The target is a DUF2264 domain-containing protein from Oceanospirillaceae, and the binder is a 72-residue minibinder.

Target sequence: MLSSLNLRQTSLQTLTLLSLLSCTAVQADEQAKLAFLQQQFDNSASHSRLWQDGWFGLFAGVTALNGIAYTQTDGEHNKYDRAVGFTTSFLGAADMLLNPMQTHRFAEDLKAMPETDNTARQVKLAQAEQWLNTAAEREIYEQSLLNHFLAGLVNGLAGLAVAYDDKRPADGWMTFATGMIASEVKIYTSPQTMTAAREQYRNGNLEAATAKSDAPYWQVAAFGPVLSATYHF

Starting design, the first "best design so far": SELLKRVLAQPVPPYTIQFIIVFDYDPDDDELTVYFVIIFNFGDDGNYFEIIFTFDKDGVDVEFDYVDADDN

Predicted starting complex, target first:
Amino acid sequence: MLSSLNLRQTSLQTLTLLSLLSCTAVQADEQAKLAFLQQQFDNSASHSRLWQDGWFGLFAGVTALNGIAYTQTDGEHNKYDRAVGFTTSFLGAADMLLNPMQTHRFAEDLKAMPETDNTARQVKLAQAEQWLNTAAEREIYEQSLLNHFLAGLVNGLAGLAVAYDDKRPADGWMTFATGMIASEVKIYTSPQTMTAAREQYRNGNLEAATAKSDAPYWQVAAFGPVLSATYHF
Amino acid sequence: SELLKRVLAQPVPPYTIQFIIVFDYDPDDDELTVYFVIIFNFGDDGNYFEIIFTFDKDGVDVEFDYVDADDN
Repeated sequence: MLSSLNLRQTSLQTLTLLSLLSCTAVQADEQAKLAFLQQQFDNSASHSRLWQDGWFGLFAGVTALNGIAYTQTDGEHNKYDRAVGFTTSFLGAADMLLNPMQTHRFAEDLKAMPETDNTARQVKLAQAEQWLNTAAEREIYEQSLLNHFLAGLVNGLAGLAVAYDDKRPADGWMTFATGMIASEVKIYTSPQTMTAAREQYRNGNLEAATAKSDAPYWQVAAFGPVLSATYHF
Repeated sequence: SELLKRVLAQPVPPYTIQFIIVFDYDPDDDELTVYFVIIFNFGDDGNYFEIIFTFDKDGVDVEFDYVDADDN
């Protein structure tokens, strides 16, 4: 009886110690994952915000300028070009609003989530993993073949409208070429940092992401009739 | 425009995106032309891409230039 009680009591003490060690290891793993994910979101936030707000601002501005110029422009062909420019840039602005890159928002929202107890940390980690996937999939979509095709479709229709509805084939070709270059620059300048972060996270490579030490910054200048803003990344 | 040419002749720093607005007033014609320039330099090899929007009384024109350091 005493030896069986001692064995049972020793087994319970061993199971209790193993359970406490397992809880400590799980908490350390969760904290490492959260620290990695928060760092990746913070590192990506500047590029994401600049790309999203910069291209939206450009498309919205071009939309407004073409809309105003349409009411003030003389000439059938010039008015046609204003209408095409308004329509294509409006579609660009609408795309930025309806399908935004949200990595910078996720970075802020994740940082605001509490880590006060184990339940709060588990909820935060689950949310961080969901936002990692959402951000990475949005980055993949931007540079996908489908998005290239949709850009080709919109710019192709604009070029065809100028070429065959407004009967200006050379200008139609220029409208298409100009629009395609703008679309491809937008696509090419998009971030792919959260895609890389997702791959590192899936591989358990949580400490390898300390490569970039310089923080991005803005430099603004004005001299005579020139205003300049430079983003260093 | 001579003003725009001077602006575009400036060195393009590596790893930058530049946003430049140029107000080019022609007093002889009493006309204002506004250039909005975006310059993308994703490296340090002297290659960069630029977009030039020209805003005048006739509308908005867009020009795209790729600058290859080896072609200079």

Every structure and every binding outcome described here was computed by a model; none was measured in a laboratory.

## Ile17Phe/Ile21Trp/Phe42Trp

This variant put larger aromatic rings at two positions on the binder's first strand, Ile17Phe and Ile21Trp, and swapped one ring for another in a loop, Phe42Trp. It was predicted to bind about as tightly as the starting design, which stayed the best design so far. Phe17 kept its backbone hydrogen bond with the target's Tyr231, but its side chain moved from Phe233 to Leu50. Trp21 added a contact with the target's Leu227. Trp42 only grazed Phe233, where Phe42 had also rested against Tyr188 and Thr189. Contacts gained and lost may roughly have cancelled.

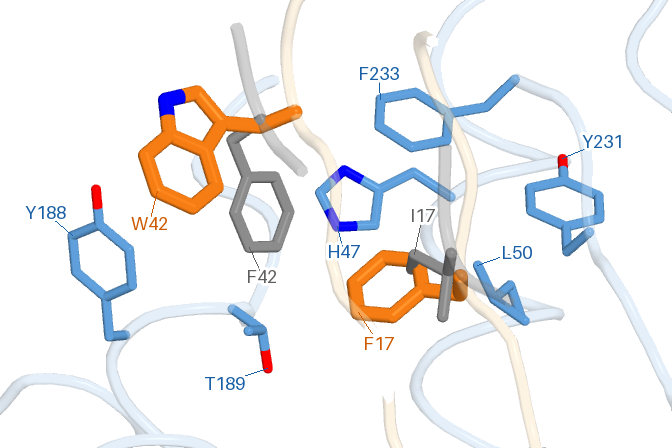
Close-up of Ile17Phe and Phe42Trp, with the old side chains in gray, the new ones in orange and the target's residues, including Leu50, Tyr188, Thr189 and Phe233, in blue. In every panel, a dashed line is a polar contact in that particular model; the description keeps to bonds found in a majority of the models.

## Leu3Phe/Phe42Gly/Ile51Asn

Here Leu3Phe changed the binder's N-terminal helix, Phe42Gly stripped a loop side chain, and Ile51Asn placed a polar amide on strand 3. The predicted binding was level with that of the best design so far, and none of the swaps was kept. Phe3 sat against the target's Pro225 just as Leu3 had. Gly42 and Asn51 made only slight contact, the latter giving up Val185. Meanwhile the binder's unchanged Phe40 picked up the target's Phe233, which may have made up for part of the loss at 42.

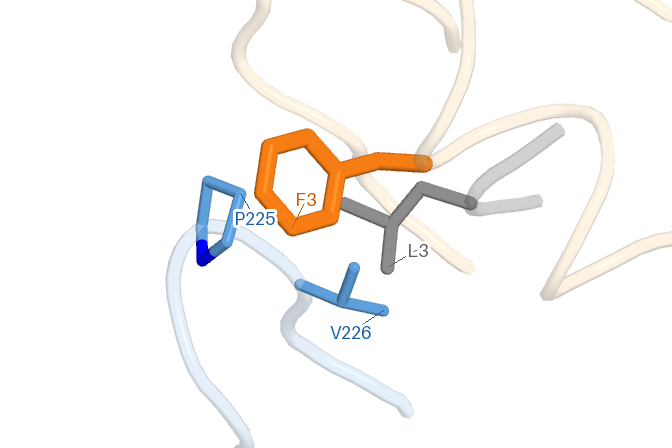
Close-up of Leu3Phe beside the target's Pro225 and Val226.

## Thr16Ser/Val22Ile

Two conservative swaps on strand 1 came next: Thr16Ser, which removes a methyl group, and Val22Ile, which adds one. The variant was predicted to bind no better and no worse than the best design so far, which was retained. Ser16 touched the target's Thr230, Tyr231 and His232 more lightly than Thr16 had, while Ile22 held the same place against Val226. The neighboring Gln18 gained a hydrogen bond to Thr230. Such small changes in size would be expected to have small effects.

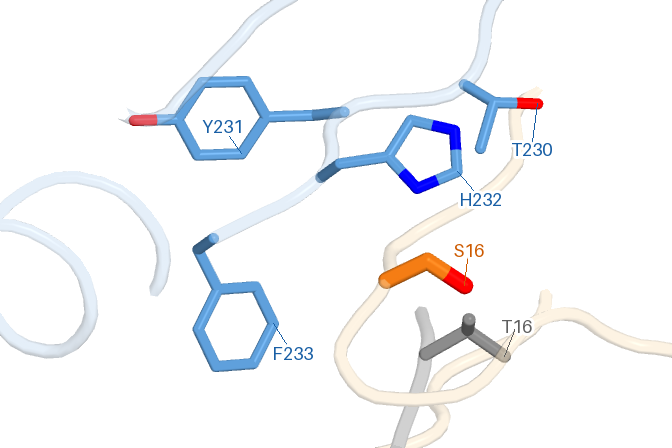
Close-up of Thr16Ser with the target's Thr230, Tyr231, His232 and Phe233.

## Phe19His/Phe23Val

Both swaps, Phe19His and Phe23Val, replaced aromatic residues on strand 1. This variant was predicted to bind more weakly, so the starting design remained the best. Phe19 had rested against the target's Leu50 and Trp218, and Phe23 against Pro225; each also paired through its backbone with the target. The model did not settle on a placement for the variant, so its new contacts cannot be read. One plausible reason is that histidine is more polar than phenylalanine and suits the greasy surroundings of position 19 less well, though the shared blame cannot be divided.

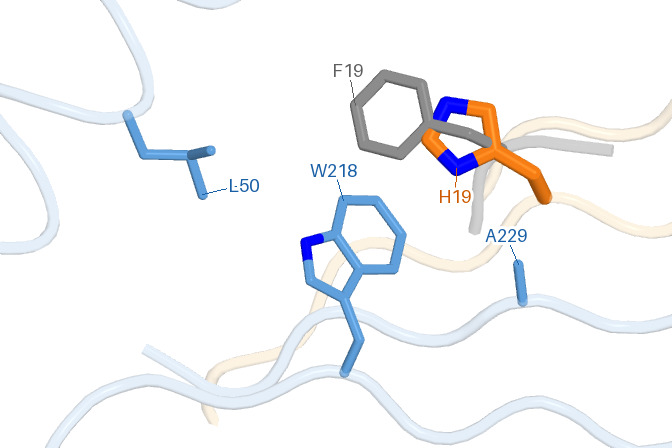
Close-up of Phe19His with the target's Leu50, Trp218 and Ala229.

## Tyr15Lys/Thr16Ser/Phe42Leu

Tyr15Lys brought a positive charge to the start of strand 1, Thr16Ser trimmed its neighbor, and Phe42Leu replaced the loop's ring with a smaller oily side chain. Predicted binding was essentially unchanged, and the best design so far stood. Lys15 kept the backbone hydrogen bond with the target's Phe233 and also lay against that residue. Ser16 made lighter contact than Thr16, and Leu42 held on to Phe233 but not Tyr188 or Thr189. The long hydrocarbon part of lysine probably lets it sit beside an aromatic ring.

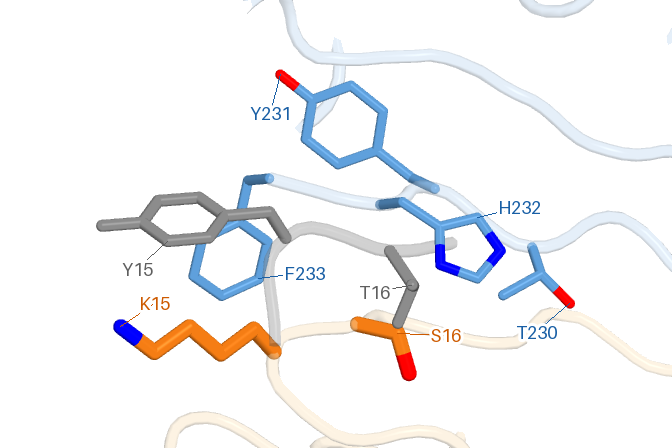
Close-up of Thr16Ser and Tyr15Lys with the target's Thr230, Tyr231, His232 and Phe233.

## Phe49Ile/Asp58Trp

Phe49Ile exchanged a ring for a branched aliphatic side chain on strand 3, and Asp58Trp put a bulky ring in the loop after it. The pair was predicted to bind about as well as the best design so far, and was not carried forward. Ile49 brushed the target's Val185 where Phe49 had rested firmly. Asp58 had made a hydrogen bond to Arg82 through its backbone; Trp58 had no lasting contact. The loss of these contacts without a predicted penalty suggests that neither was critical.

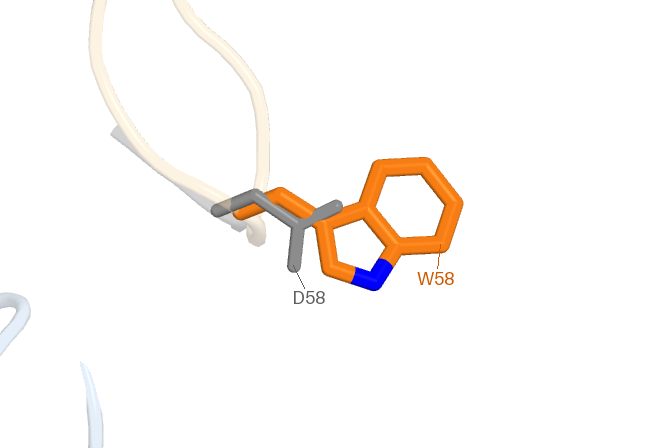
Close-up of Asp58Trp, with the old binder laid onto the new pose and no target residue close enough to be drawn.

## Phe42Leu/Thr54Ile/Lys57Asp

This variant combined Phe42Leu in the loop, Thr54Ile on strand 3 and the charge reversal Lys57Asp in the next loop. It came out even with the best design so far in predicted binding, so nothing changed. Leu42 lost the steady contacts that Phe42 had made with the target's Tyr188, Thr189 and Phe233. Position 54 had no lasting contact before or after, and Asp57 dropped the light touch of Lys57 on Thr73 and Arg82. The contacts do not show what, if anything, offset these losses.

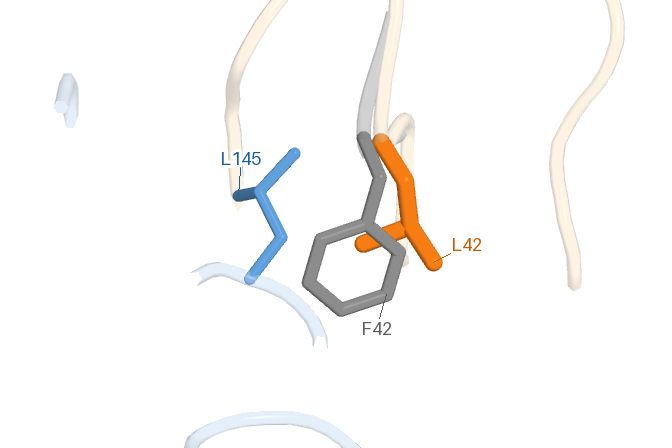
Close-up of Phe42Leu near the target's Leu145, with the old binder laid onto the new pose.

## Ile21Phe/Phe53Ile/Val60Tyr

The swaps were Ile21Phe on strand 1, Phe53Ile on strand 3 and Val60Tyr on strand 4. Together they left predicted binding about where it was, and the best design so far was kept. Phe21 retained the backbone hydrogen bond with the target's Leu227. Ile53 made only slight contact with Val62, losing Leu58. Tyr60, by contrast, gained a hydrogen bond to Asn66, contact with Asn66 and Arg82, and a hydrogen bond from its own backbone to Arg82. Tyrosine can both stack and hydrogen-bond, which suits polar neighbors, but here that brought no predicted net gain.

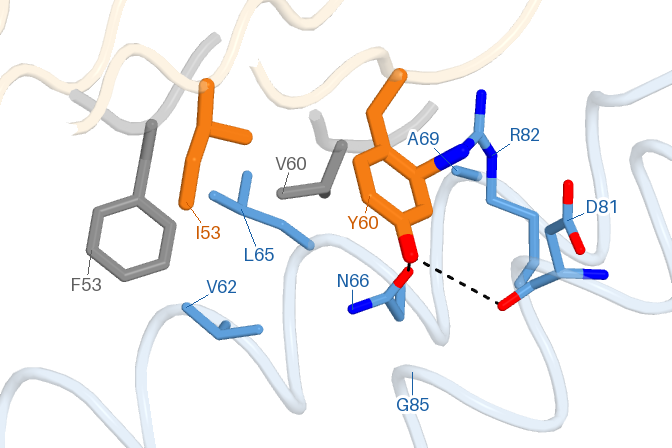
Close-up of Val60Tyr and Phe53Ile, with target residues including Val62, Asn66 and Arg82.

## Tyr15Lys/Thr16Ser

This variant held only two strand 1 swaps, Tyr15Lys and Thr16Ser, with Phe42 left in place. It too was predicted to match the best design so far, which was unchanged. Lys15 paired with and lay against the target's Phe233, and Ser16 touched Thr230, Tyr231, His232 and Phe233 lightly. Two contacts elsewhere disappeared, Phe40 with Val185 and Val62 with Thr178. The outcome suggests that this edge of the strand tolerates changes in charge and size as long as the backbone pairing persists.

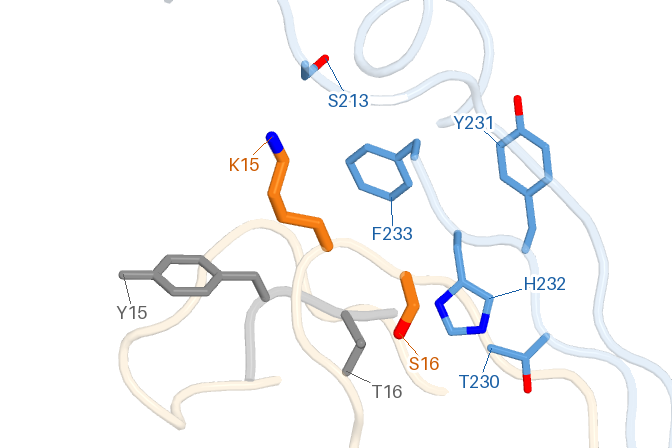
Close-up of Thr16Ser and Tyr15Lys, with target residues including Thr230, Tyr231, His232 and Phe233.

## Phe49Lys/Phe55Met

Two rings on strand 3 were replaced, one by a charged side chain, Phe49Lys, and one by a flexible oily one, Phe55Met. The variant was predicted to bind about equally well, and the best design so far held its place. Lys49 left the target's Val185 and lay against Tyr188 instead. Met55 lost the contact Phe55 had made with Leu65. Lysine's long chain may have allowed it to reach a new partner, which would fit the tolerance seen at position 49.

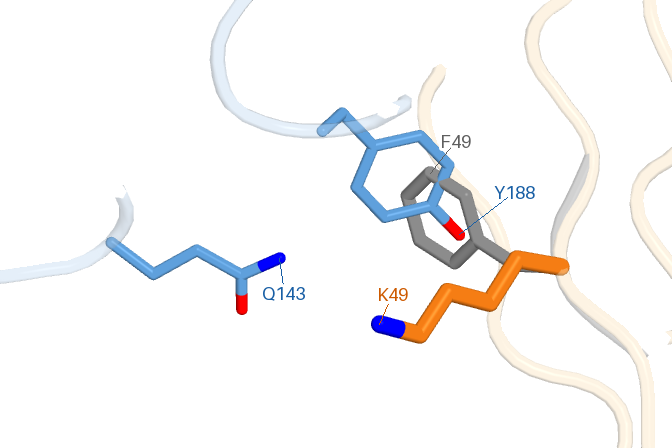
Close-up of Phe49Lys with the target's Gln143 and Tyr188, with the old binder laid onto the new pose.

## Ile21Arg/Phe42Met

Ile21Arg placed a long, positively charged side chain on strand 1, and Phe42Met a flexible, oily one in the loop. This variant was predicted to bind more tightly, and it became the best design so far, with both swaps carried forward. Arg21 kept the backbone hydrogen bond with the target's Leu227 and also lay against that residue. Met42 reproduced Phe42's contacts with Tyr188, Thr189 and Phe233. These contacts do not fully explain the gain: Trp21 had also reached Leu227 without one. Nor can the credit be split between the two swaps.

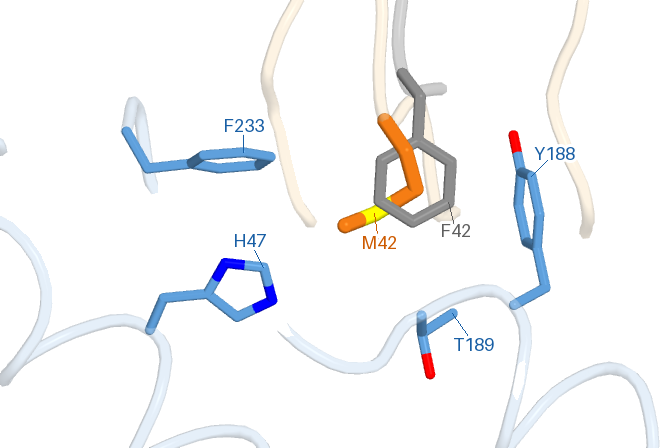
Close-up of Phe42Met with the target's His47, Tyr188, Thr189 and Phe233.

## Thr16Ile/Gln18Leu/Phe64Ser

Built on Arg21 and Met42, this variant made strand 1 greasier with Thr16Ile and Gln18Leu, and cut a strand 4 ring down to a small polar group with Phe64Ser. It was predicted to bind far more weakly, and all three swaps were dropped. Phe64 had rested against the target's Thr178, Ile181 and Ala182, while Thr16 and Gln18 had met Thr230. No reliable placement emerged for the variant. Serine offers much less oily surface than phenylalanine, a likely contributor, but the strand 1 swaps may share the blame.

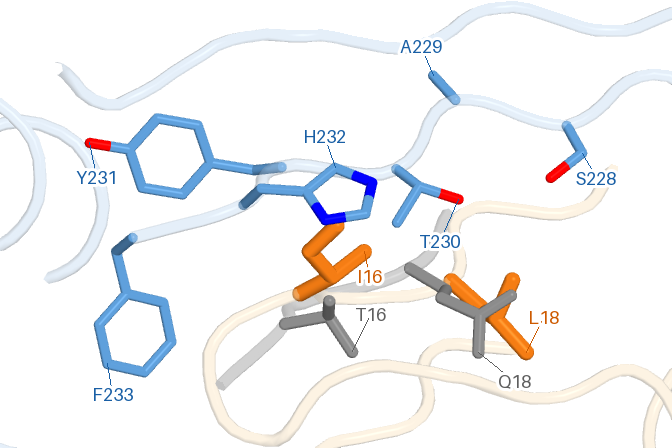
Close-up of Thr16Ile and Gln18Leu, with the variant laid onto the earlier design's pose and target residues including Thr230, Tyr231 and His232.

## Thr16Ser/Arg21Ile/Met42Leu

Thr16Ser was joined here by Arg21Ile, which restored the starting residue, and Met42Leu. The variant was predicted to bind more weakly than the best design so far, which kept Arg21 and Met42. Ile21 still paired with the target's Leu227 through its backbone, but its side chain no longer lay there. Leu42 kept Phe233 and lost Tyr188 and Thr189. Gln18 gained a hydrogen bond to Thr230, evidently not enough to compensate. Since Thr16Ser had been neutral in earlier company, the loss more likely came from position 21, 42 or both.

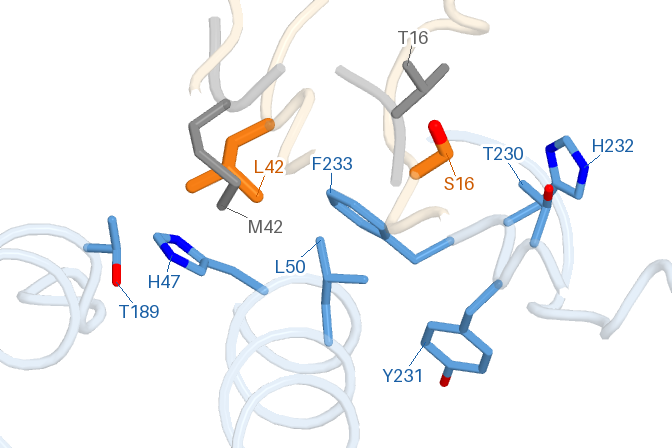
Close-up of Met42Leu and Thr16Ser, with target residues including Thr189, Thr230, His232 and Phe233.

## Asn41Asp/Phe64Leu

Asn41Asp introduced a negative charge on strand 2, and Phe64Leu kept position 64 oily but removed its ring. Predicted binding was far weaker, leaving the best design so far untouched. Asn41 had only skimmed the target's Phe233, whereas Phe64 had sat against Thr178, Ile181 and Ala182. The variant's placement was too uncertain for new contacts to be read. Leucine is smaller than phenylalanine and not aromatic, so it may fill this site poorly, although the new charge at 41 could also have hurt.

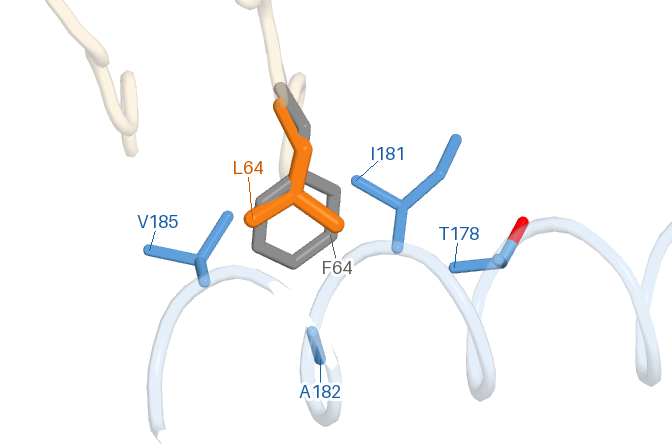
Close-up of Phe64Leu with the target's Thr178, Ile181, Ala182 and Val185, with the variant laid onto the earlier design's pose.

## Arg21Ile/Met42Leu/Ala69Asp

Arg21Ile and Met42Leu appeared together once more, now with Ala69Asp in the C-terminal loop. The result was a prediction of weaker binding, and the best design so far stayed in place. Ile21 turned to the target's Leu58 while keeping its backbone bond with Leu227, and Leu42 again held only Phe233. Position 69 had no steady contact either way. Phe40 and Phe49 both lost Val185. The two variants sharing the swaps at 21 and 42 both fell short, which supports the Arg21 and Met42 pair without separating its members.

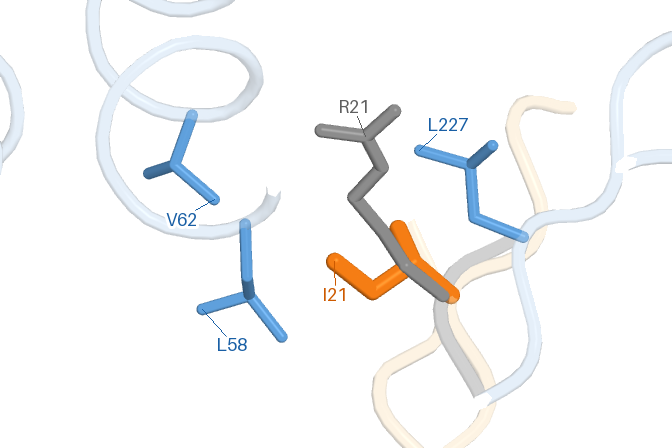
Close-up of Arg21Ile with the target's Leu58, Val62 and Leu227, with the old binder laid onto the new pose.

## Val22Phe/Phe40Gln

Val22Phe enlarged a strand 1 side chain, and Phe40Gln replaced a strand 2 ring with a polar amide. The variant was predicted to bind far more weakly, and neither swap was adopted. Val22 had rested against the target's Val226, and Phe40 against Val185 and Thr189. With no dependable placement for the variant, what replaced those contacts is unknown. A polar glutamine is probably a poor substitute for phenylalanine beside valine, but the bulk added at 22 may matter as well.

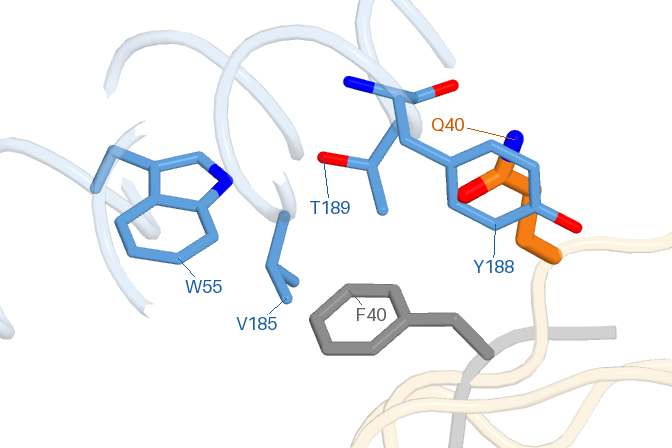
Close-up of Phe40Gln with the target's Trp55, Val185, Tyr188 and Thr189, with the variant laid onto the earlier design's pose.

## Phe19Tyr/Ile38Val/Met42Lys

Phe19Tyr added a hydroxyl group on strand 1, Ile38Val shortened a strand 2 side chain, and Met42Lys charged the loop. This combination was predicted to bind far more weakly, so the best design so far was retained. Phe19 had sat against the target's Leu50 and Trp218, and Met42 against Tyr188, Thr189 and Phe233; Ile38 had no steady contact. The model again failed to settle on a placement. Added polarity at 19 and charge at 42 are both plausible causes, and nothing here separates them.

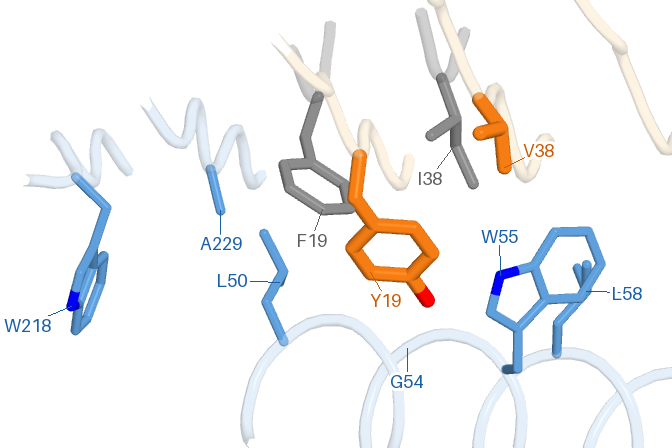
Close-up of Phe19Tyr and Ile38Val, with target residues including Leu50, Trp55, Leu58 and Trp218.

## Asp56Thr/Val62Gln/Asp68Ser

Asp56Thr on strand 3 and Asp68Ser in the C-terminal loop each removed a negative charge, while Val62Gln made a strand 4 position polar. This variant was predicted to bind far more tightly and became the best design so far, carrying all three swaps. Positions 56 and 68 had no steady contact before or after; Gln62 lightly touched the target's Asn66 and Arg82, polar neighbors that suit an amide. The binder also shifted: Ile17 gained Gly57 and Leu58, while Phe19 lost Leu50 and Phe40 lost Val185. These contacts alone do not account for so large a gain.

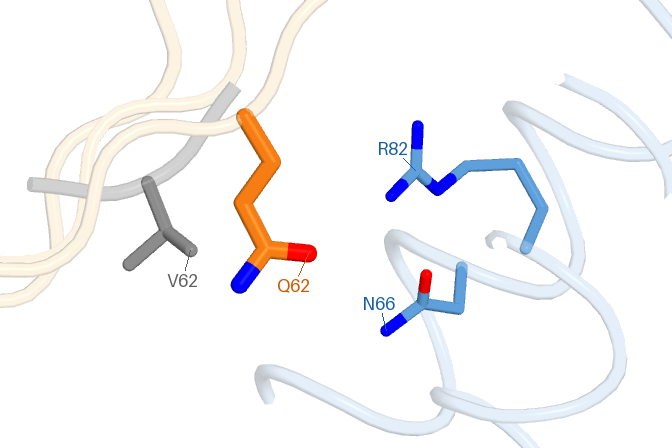
Close-up of Val62Gln with the target's Asn66 and Arg82.

This last variant is the overall best, predicted to bind far more tightly than the starting design. It differs at five positions: Arg21, Met42, Thr56, Gln62 and Ser68.

Final design: SELLKRVLAQPVPPYTIQFIRVFDYDPDDDELTVYFVIIFNMGDDGNYFEIIFTFTKDGVDQEFDYVSADDN

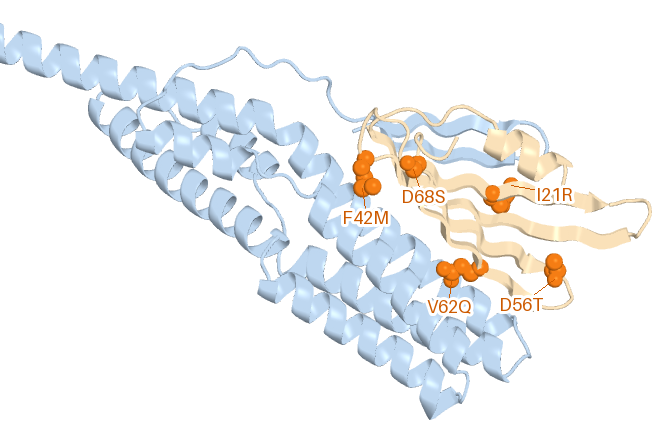
The whole final complex, with the target in pale blue, the binder in pale orange and the side chains that differ from the start as orange spheres.

## What this target wants from a binder

The predictions favor a first strand that pairs through its backbone with the target's 225 to 233 stretch, as binder residues 15, 17, 19, 21 and 23 do in the final design. Side chains at 15 and 16 look adjustable: lysine and serine were tolerated there. Phenylalanine is the safer choice at 19, since both variants with a more polar ring fared worse, though always alongside other swaps. At 22, valine or isoleucine is favored; phenylalanine appeared only in a much weaker pair.

Oily side chains on the other strands cover the target's helices. Phe40 meets Leu50, Trp55 and Leu58 in the final model, and Phe64 meets Thr178, Ile181 and Ala182. The predictions favor keeping both rings: glutamine at 40, and serine or leucine at 64, each came with a large loss, never tested alone. Position 49 is more forgiving, having accepted isoleucine and lysine without a predicted cost.

Arginine at 21 and methionine at 42 are favored as a pair. At 42 several uncharged residues were tolerated in the starting design, while lysine appeared only in a much weaker variant. Near the target's Asn66 and Arg82, glutamine at 62 is favored together with the loss of acidic groups at 56 and 68, but which of the three matters most remains open. What to avoid, on these predictions, is polarity or lost bulk at the buried rings, above all several such changes at once.